Researcher: An arginine projects from a helix beside an exposed strand of our target, a DUF2922 domain-containing protein.

The target sequence is: METLRYTYLYEVISTGEKSEFSQMATSKEEAAALIVARIADLEFTGEEDIKLGDLIAISKQVGDNYVACEGCAS

The starting nanobody is: QVQLQESGGGLVQAGGSLRLSCAASGSVSLIDEYGWYRQAPGKQRELLASILRDGSTNYADSVKDRFTISRDNAKNTVYLQINSLKPEDTAVYYCNSQTYIDSDGIRDYWGQGTQVTVSS

In silico complex, binder last:
């Protein structure tokens, strides 16, 4: 399975912070789980404090850049 | 968490210049890369310039000759000098920061944006 970069919106419920996190993964489901766990760790909080939002991009590394990957699906 | 606040936008005549500022606060020691982007109505957000922790810079070809990114680490502030402005440069300009968690994960923060309007 191909590894792609999945970009999700998220919110930290306790602080109200809203932003983006991108994660290399083999599927959008794997990326979602990794992102929630990693943000919780970075914020020193539990995974229940992380609200994962929409998947807004899937990208593939081309040279030094990431480009949108239409038709890339896990 | 990181907060970014842009300033320095405004109305300017074609051929003019502006210097945009982005003040970073919060967990600024974690920032690996700053970027300046812009978004005109109905268009996708476009990367203009970026600057890494080591000072190396990258520019979009469309602005390479006219825009300069720089930073002042003592003030945790990043600047974008935008020269020889054209009406097509009219957009909201956004500051971005990236924190590399590792090769696999990247955390982005965004400012609210500052409007640049270039009149003919």
């Amino acid at each position: 399975m191909e590894t792609l970069r999945y970009t999700y919106l998220y919110e930290v419920i306790s602080t109200g912070e809203k932003s983006e996190f991108s994660q290399m993964a083999t599927s959008k489901e794997e990326a979602a789980a990794l992102i929630v766990a990693r943000i919780a760790d970075l914020e020193f909080t539990g995974e229940e404090d992380i609200k994962l939002g929409d998947l807004i991009a899937i990208s593939k590394q081309v040279g030094d850049n990431y480009v949108a990957c239409e038709g890339c699906a896990s | 968490q990181v907060q970014l606040q842009e300033s320095g936008g405004g109305l300017v005549q074609a051929g003019g210049s502006l210097r945009l500022s982005c003040a970073a606060s919060g967990s600024v020691s974690l920032i690996d890369e700053y970027g300046w982007y812009r978004q005109a109505p109905g268009k996708q957000r476009e990367l203009l310039a970026s600057i890494l922790r080591d000072g190396s810079t990258n520019y979009a070809d469309s602005v390479k000759d006219r825009f300069t990114i720089s930073r002042d680490n003592a003030k945790n502030t990043v600047y974008l000098q935008i020269n020889s402005l054209k009406p097509e440069d009219t957009a909201v300009y956004y500051c971005n920061s990236q924190t590399y968690i590792d090769s696999d994960g990247i955390r982005d923060y965004w400012g609210q944006g500052t409007q640049v309007t270039v009149s003919s």

How do they meet?

Modeller: That arginine, target R38, forms a salt bridge with binder D102. The binder's CDR3 loop, which includes positions 101 to 109, pairs its backbone with the target strand at E20, S22 and M24. All structures and binding effects here are computed rather than measured. Numbering is sequential along each chain and follows no antibody scheme.

Researcher: What does D104N/G105M do in that loop?

Modeller: Predicted affinity decreases sharply. Binder D104 originally makes backbone hydrogen bonds with target R5 and M24, while G105 lightly brushes the strand and R38. The variant has no reliable pose. Methionine may be too large here, but the two effects cannot be separated.

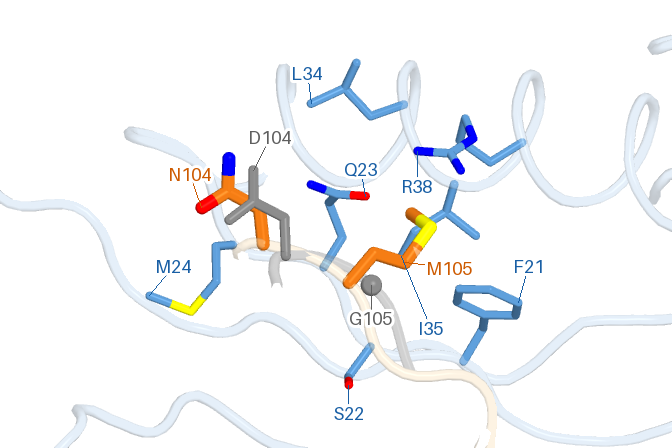
D104N/G105M near target F21, Q23, M24 and R38, with old side chains gray, new ones orange and target residues blue. Throughout, dashed lines are the polar contacts of just the one model drawn; the text counts only contacts that most of the models share.

Researcher: And D104F alone?

Modeller: It decreases predicted affinity. An aromatic ring replaces the small acid lying against target M24, but without a dependable pose, contacts cannot explain the loss.

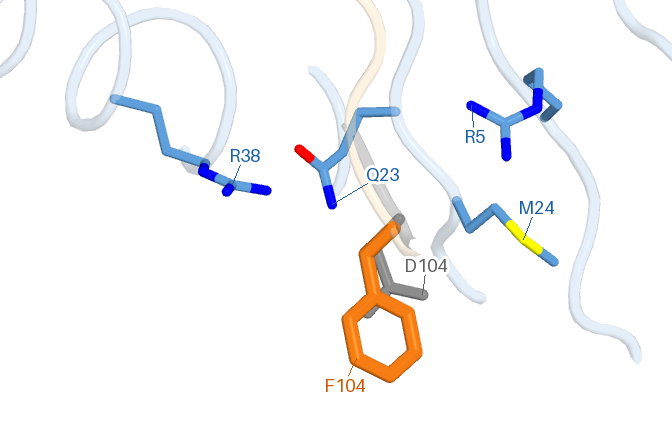
D104F beside target R5, Q23, M24 and R38.

Researcher: What about D108L, farther along CDR3?

Modeller: Predicted affinity increases. Aspartate sits close to target E20, another negative charge. Leucine keeps the backbone hydrogen bonds to S19 and E20 and rests against E20, F21 and S22, so it probably trades repulsion for useful packing. This variant becomes the parent sequence, on which further replacements are made.

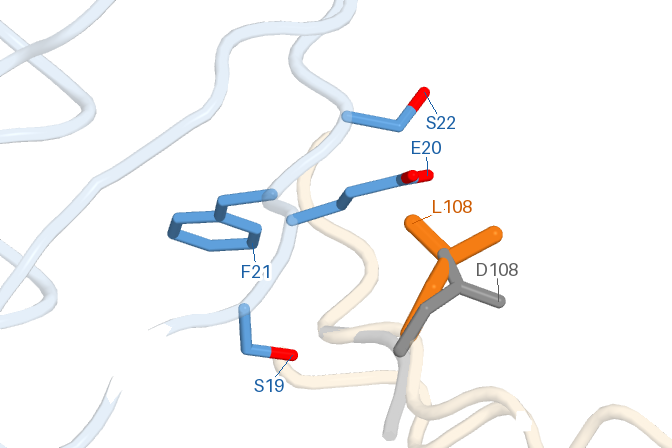
D108L beside target S19, E20, F21 and S22.

Researcher: How does L108I/Y109F compare?

Modeller: Predicted affinity increases again, and both replacements carry forward. Isoleucine retains the backbone bonds, though its packing narrows to target E20. Phenylalanine gives up tyrosine's hydrogen bond to target E17 but stays against S19, and binder I101 gains contact with R38. A beta-branched residue may suit the strand pairing, but neither replacement can be credited alone.

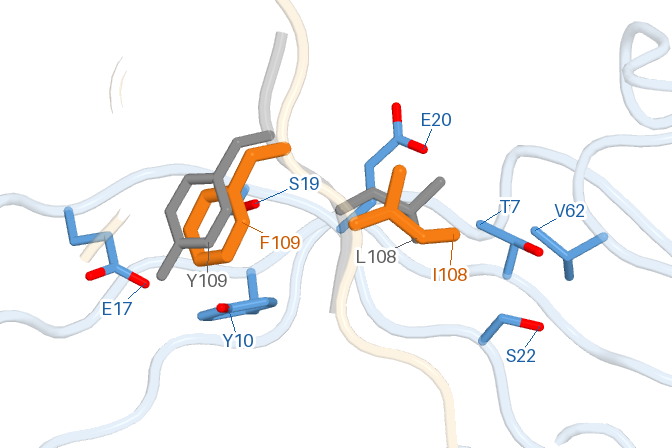
L108I/Y109F near target Y10, E17, S19, E20 and S22.

Researcher: What happens when D102E lengthens that acid?

Modeller: It increases predicted affinity and joins the parent sequence. Position 102 now lies against target R38 without a salt bridge. Binder D104 takes over that bridge and adds hydrogen bonds to target Q23. This rearrangement seems to outweigh the loss of I101's contact with R38 and of the backbone bonds from binder S103 and D104 to target R5.

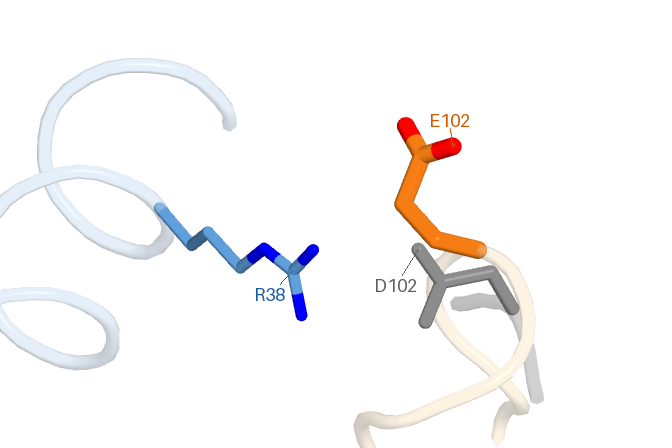
D102E beside target R38.

Researcher: With that parent sequence, what does D104L do?

Modeller: Predicted affinity decreases. Leucine keeps the contacts with target M24 and makes a backbone bond to R5, but loses the Q23 hydrogen bonds and R38 salt bridge. The binder shifts, and its E102 leaves R38. Binder S103 picks up bonds to Q23 and R38, apparently too little to make up for the missing carboxylate.

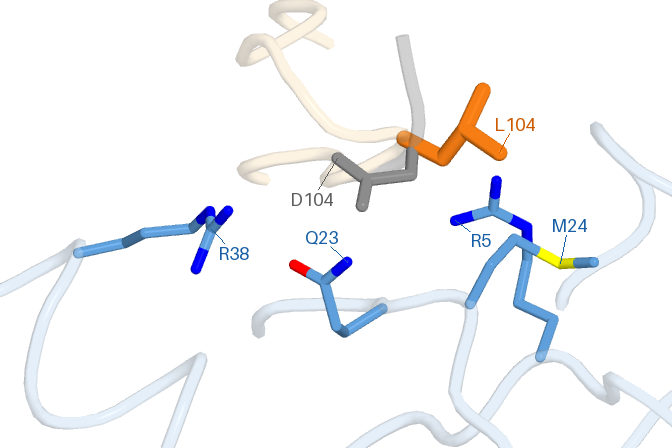
D104L among target R5, Q23, M24 and R38.

Researcher: And F109P, at the end of CDR3?

Modeller: There is a large decrease in predicted affinity. In the parent sequence, the ring lies against target E17 and S19, whereas proline only grazes S19. Binder E102 also switches from packing to a salt bridge with R38. Lost surface contact and proline's constrained backbone are plausible causes.

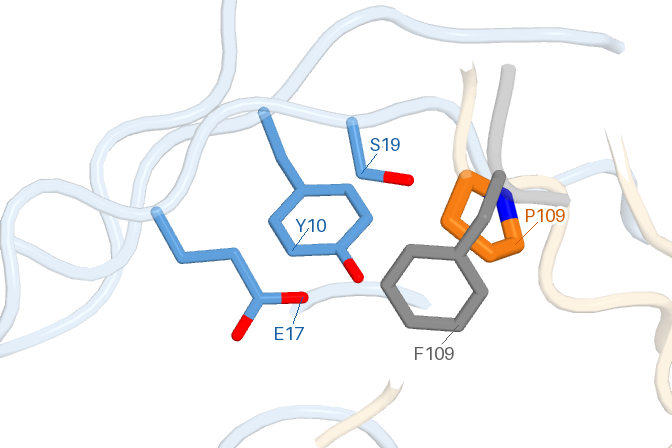
F109P near target Y10, E17 and S19.

Researcher: What does D104Y give?

Modeller: A decrease in predicted affinity. Like leucine, tyrosine holds on to target M24 and gains a backbone bond to R5 while giving up Q23 and R38. Binder S103 makes backbone bonds to those two, and E102 loses its R38 contact. A hydroxyl on a large ring seems a poor substitute for a compact negative charge.

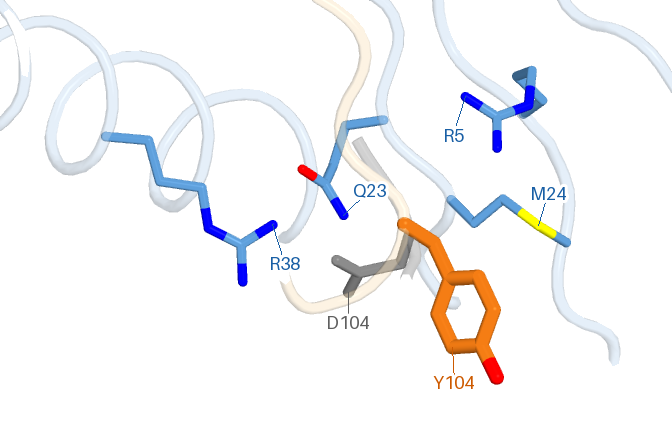
D104Y among target R5, Q23, M24 and R38.

Researcher: How about D104E/I106Y?

Modeller: Predicted affinity decreases steeply. Binder I106 normally rests on target R5 and pairs its backbone with S22, but this variant cannot be placed reliably. Glutamate keeps the charge at 104 with a longer reach, and tyrosine adds bulk at 106. Either could disturb the strand pairing.

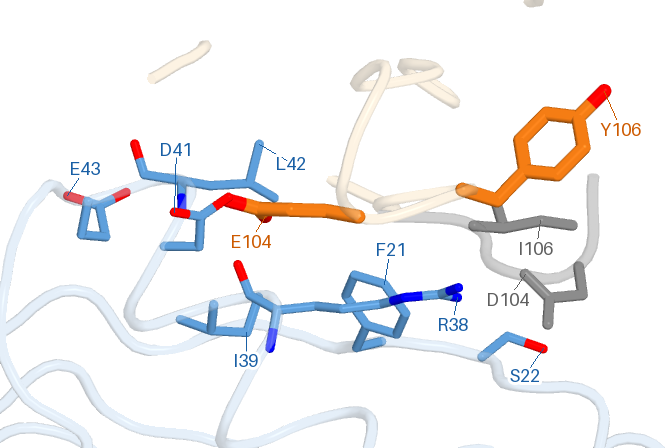
D104E/I106Y laid onto the parent sequence's pose, near target F21, S22, R38 and L42.

Researcher: And I106F by itself?

Modeller: This also greatly decreases predicted affinity, leaving no trustworthy pose. The spot beside target R5 and S22 may need a compact, branched side chain. A ring at 106 could therefore account for the previous result, so the effect of D104E remains unknown.

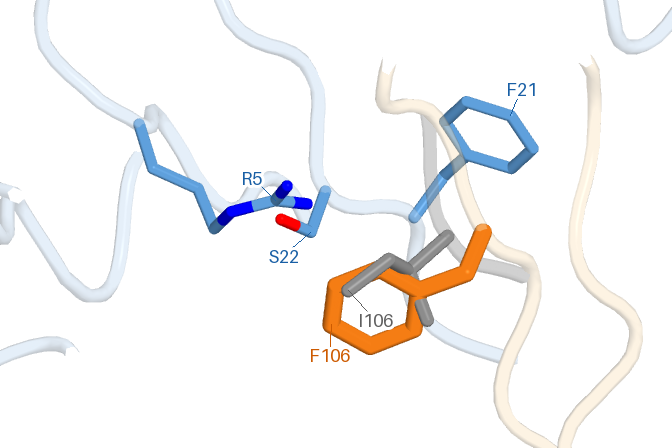
I106F beside target R5, F21 and S22.

Researcher: R107K exchanges one positive residue for another. What follows?

Modeller: Predicted affinity decreases sharply. Lysine retains the salt bridges to target E17 and E43 and the contact with F21, but lacks arginine's hydrogen bond to Y10. The binder's framework residue Q1 also loses its bonds to E17 and E43, and E102 comes away from R38. Charge alone appears insufficient, perhaps because arginine's flat guanidinium group can reach more partners at once.

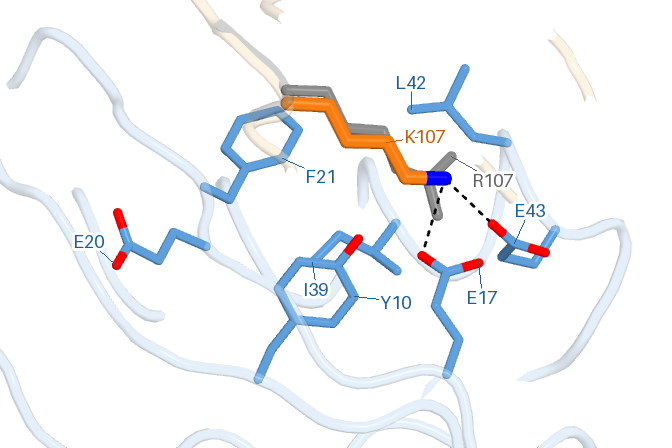
R107K among target Y10, E17, F21 and E43.

Researcher: What does trimming a side chain with E102A do?

Modeller: Predicted affinity is essentially unchanged, and the parent sequence keeps E102. Alanine scarcely reaches target R38, and binder Q1 loses its backbone bond to E17, so neither contact seems to matter much. The earlier gain from D102E may owe more to removing aspartate than to adding glutamate.

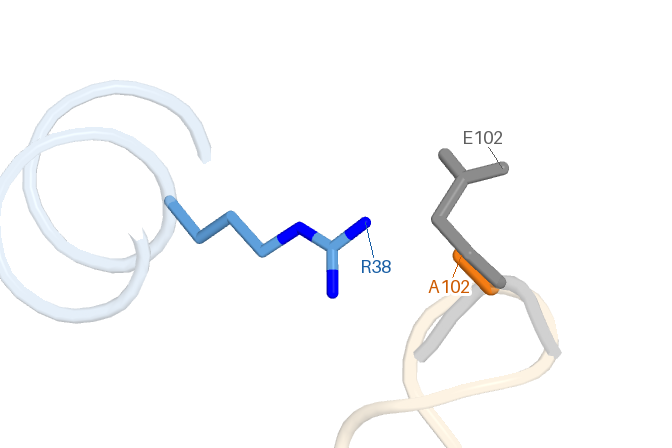
E102A beside target R38.

Researcher: And E102D/I108S together?

Modeller: The pair decreases predicted affinity. D102 restores its salt bridge to target R38, and the loop's earlier contacts return: I101 meets R38, S103 and D104 bond to R5, and D104 releases Q23. Serine keeps the backbone bonds at 108 but loses the packing against target E20. Both may contribute, since E102D reverses a favorable step, but the serine's share is not isolated.

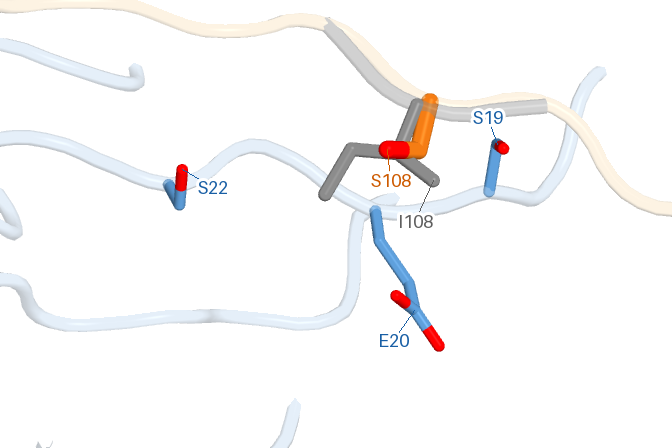
I108S beside target S19, E20 and S22.

Researcher: What is the result of G105P/F109L?

Modeller: Predicted affinity decreases greatly, and no credible pose emerges. Proline restricts the backbone where glycine allows a tight turn, and leucine removes the ring lying against target E17 and S19. Either could be responsible.

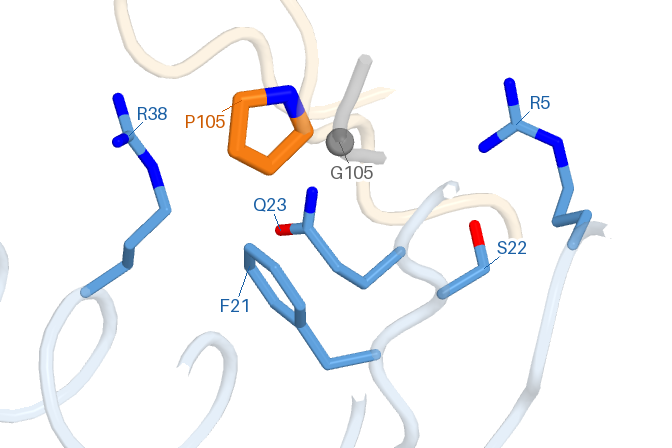
G105P among target R5, F21, S22, Q23 and R38.

Researcher: How does G105R fare alone?

Modeller: It brings another large decrease in predicted affinity, with no reliable pose. Arginine would put bulk and positive charge near target R5 and R38. Every variant that replaces this glycine fares badly, suggesting a need for its small size or flexibility, though only this one isolates the position.

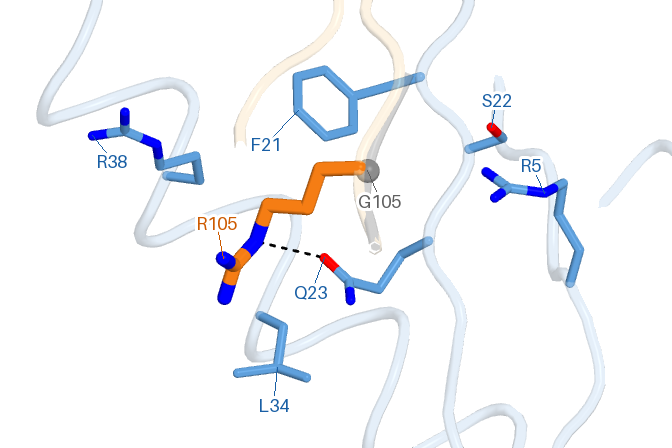
G105R among target R5, F21, Q23, L34 and R38.

Researcher: And E102S?

Modeller: Predicted affinity holds about level, so the parent sequence stays. Serine, like alanine, makes only glancing contact with target R38, which again suggests that glutamate's packing there is dispensable.

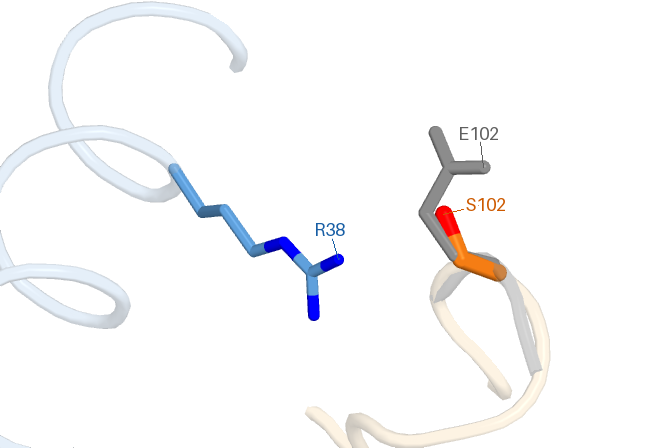
E102S beside target R38.

Researcher: Which design comes out best overall?

Modeller: The one carrying D102E/D108I/Y109F, with a confidently modelled interface and far higher predicted affinity than the start.

Its sequence is: QVQLQESGGGLVQAGGSLRLSCAASGSVSLIDEYGWYRQAPGKQRELLASILRDGSTNYADSVKDRFTISRDNAKNTVYLQINSLKPEDTAVYYCNSQTYIESDGIRIFWGQGTQVTVSS

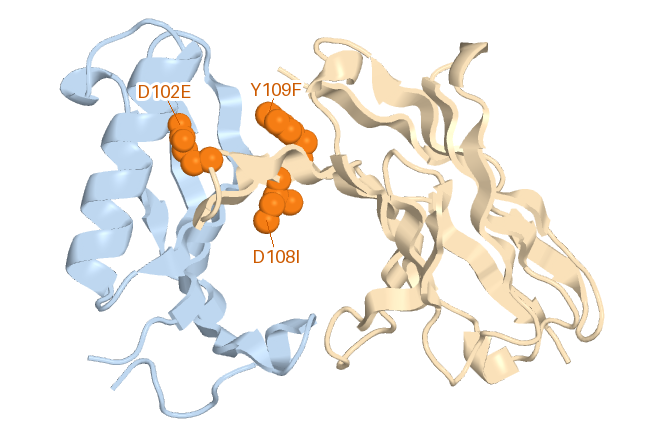
The final complex, with the target pale blue, the binder pale orange and side chains that differ from the start as orange spheres.

Researcher: So what does this target want from a binder?

Modeller: The predictions favor a CDR3 that runs along the target's exposed strand, with binder positions 104, 106 and 108 pairing backbone to backbone with M24, S22 and E20. They favor aspartate at 104 to engage target Q23 and R38, glycine at 105, and isoleucine at 106 against R5. Arginine is preferred at 107, where it links target Y10, E17, F21 and E43. An aliphatic residue suits 108, and an aromatic ring suits 109, over E17 and S19. Binder I101 adds packing against target F21 and L42, and framework W110 meets E20, though no variant tests either.

Position 102 accepts glutamate, alanine or serine about equally. The predictions argue against aspartate there, an acid at 108 beside target E20, large uncharged residues at 104, rings at 106, lysine at 107, proline at 109, and giving up the glycine at 105.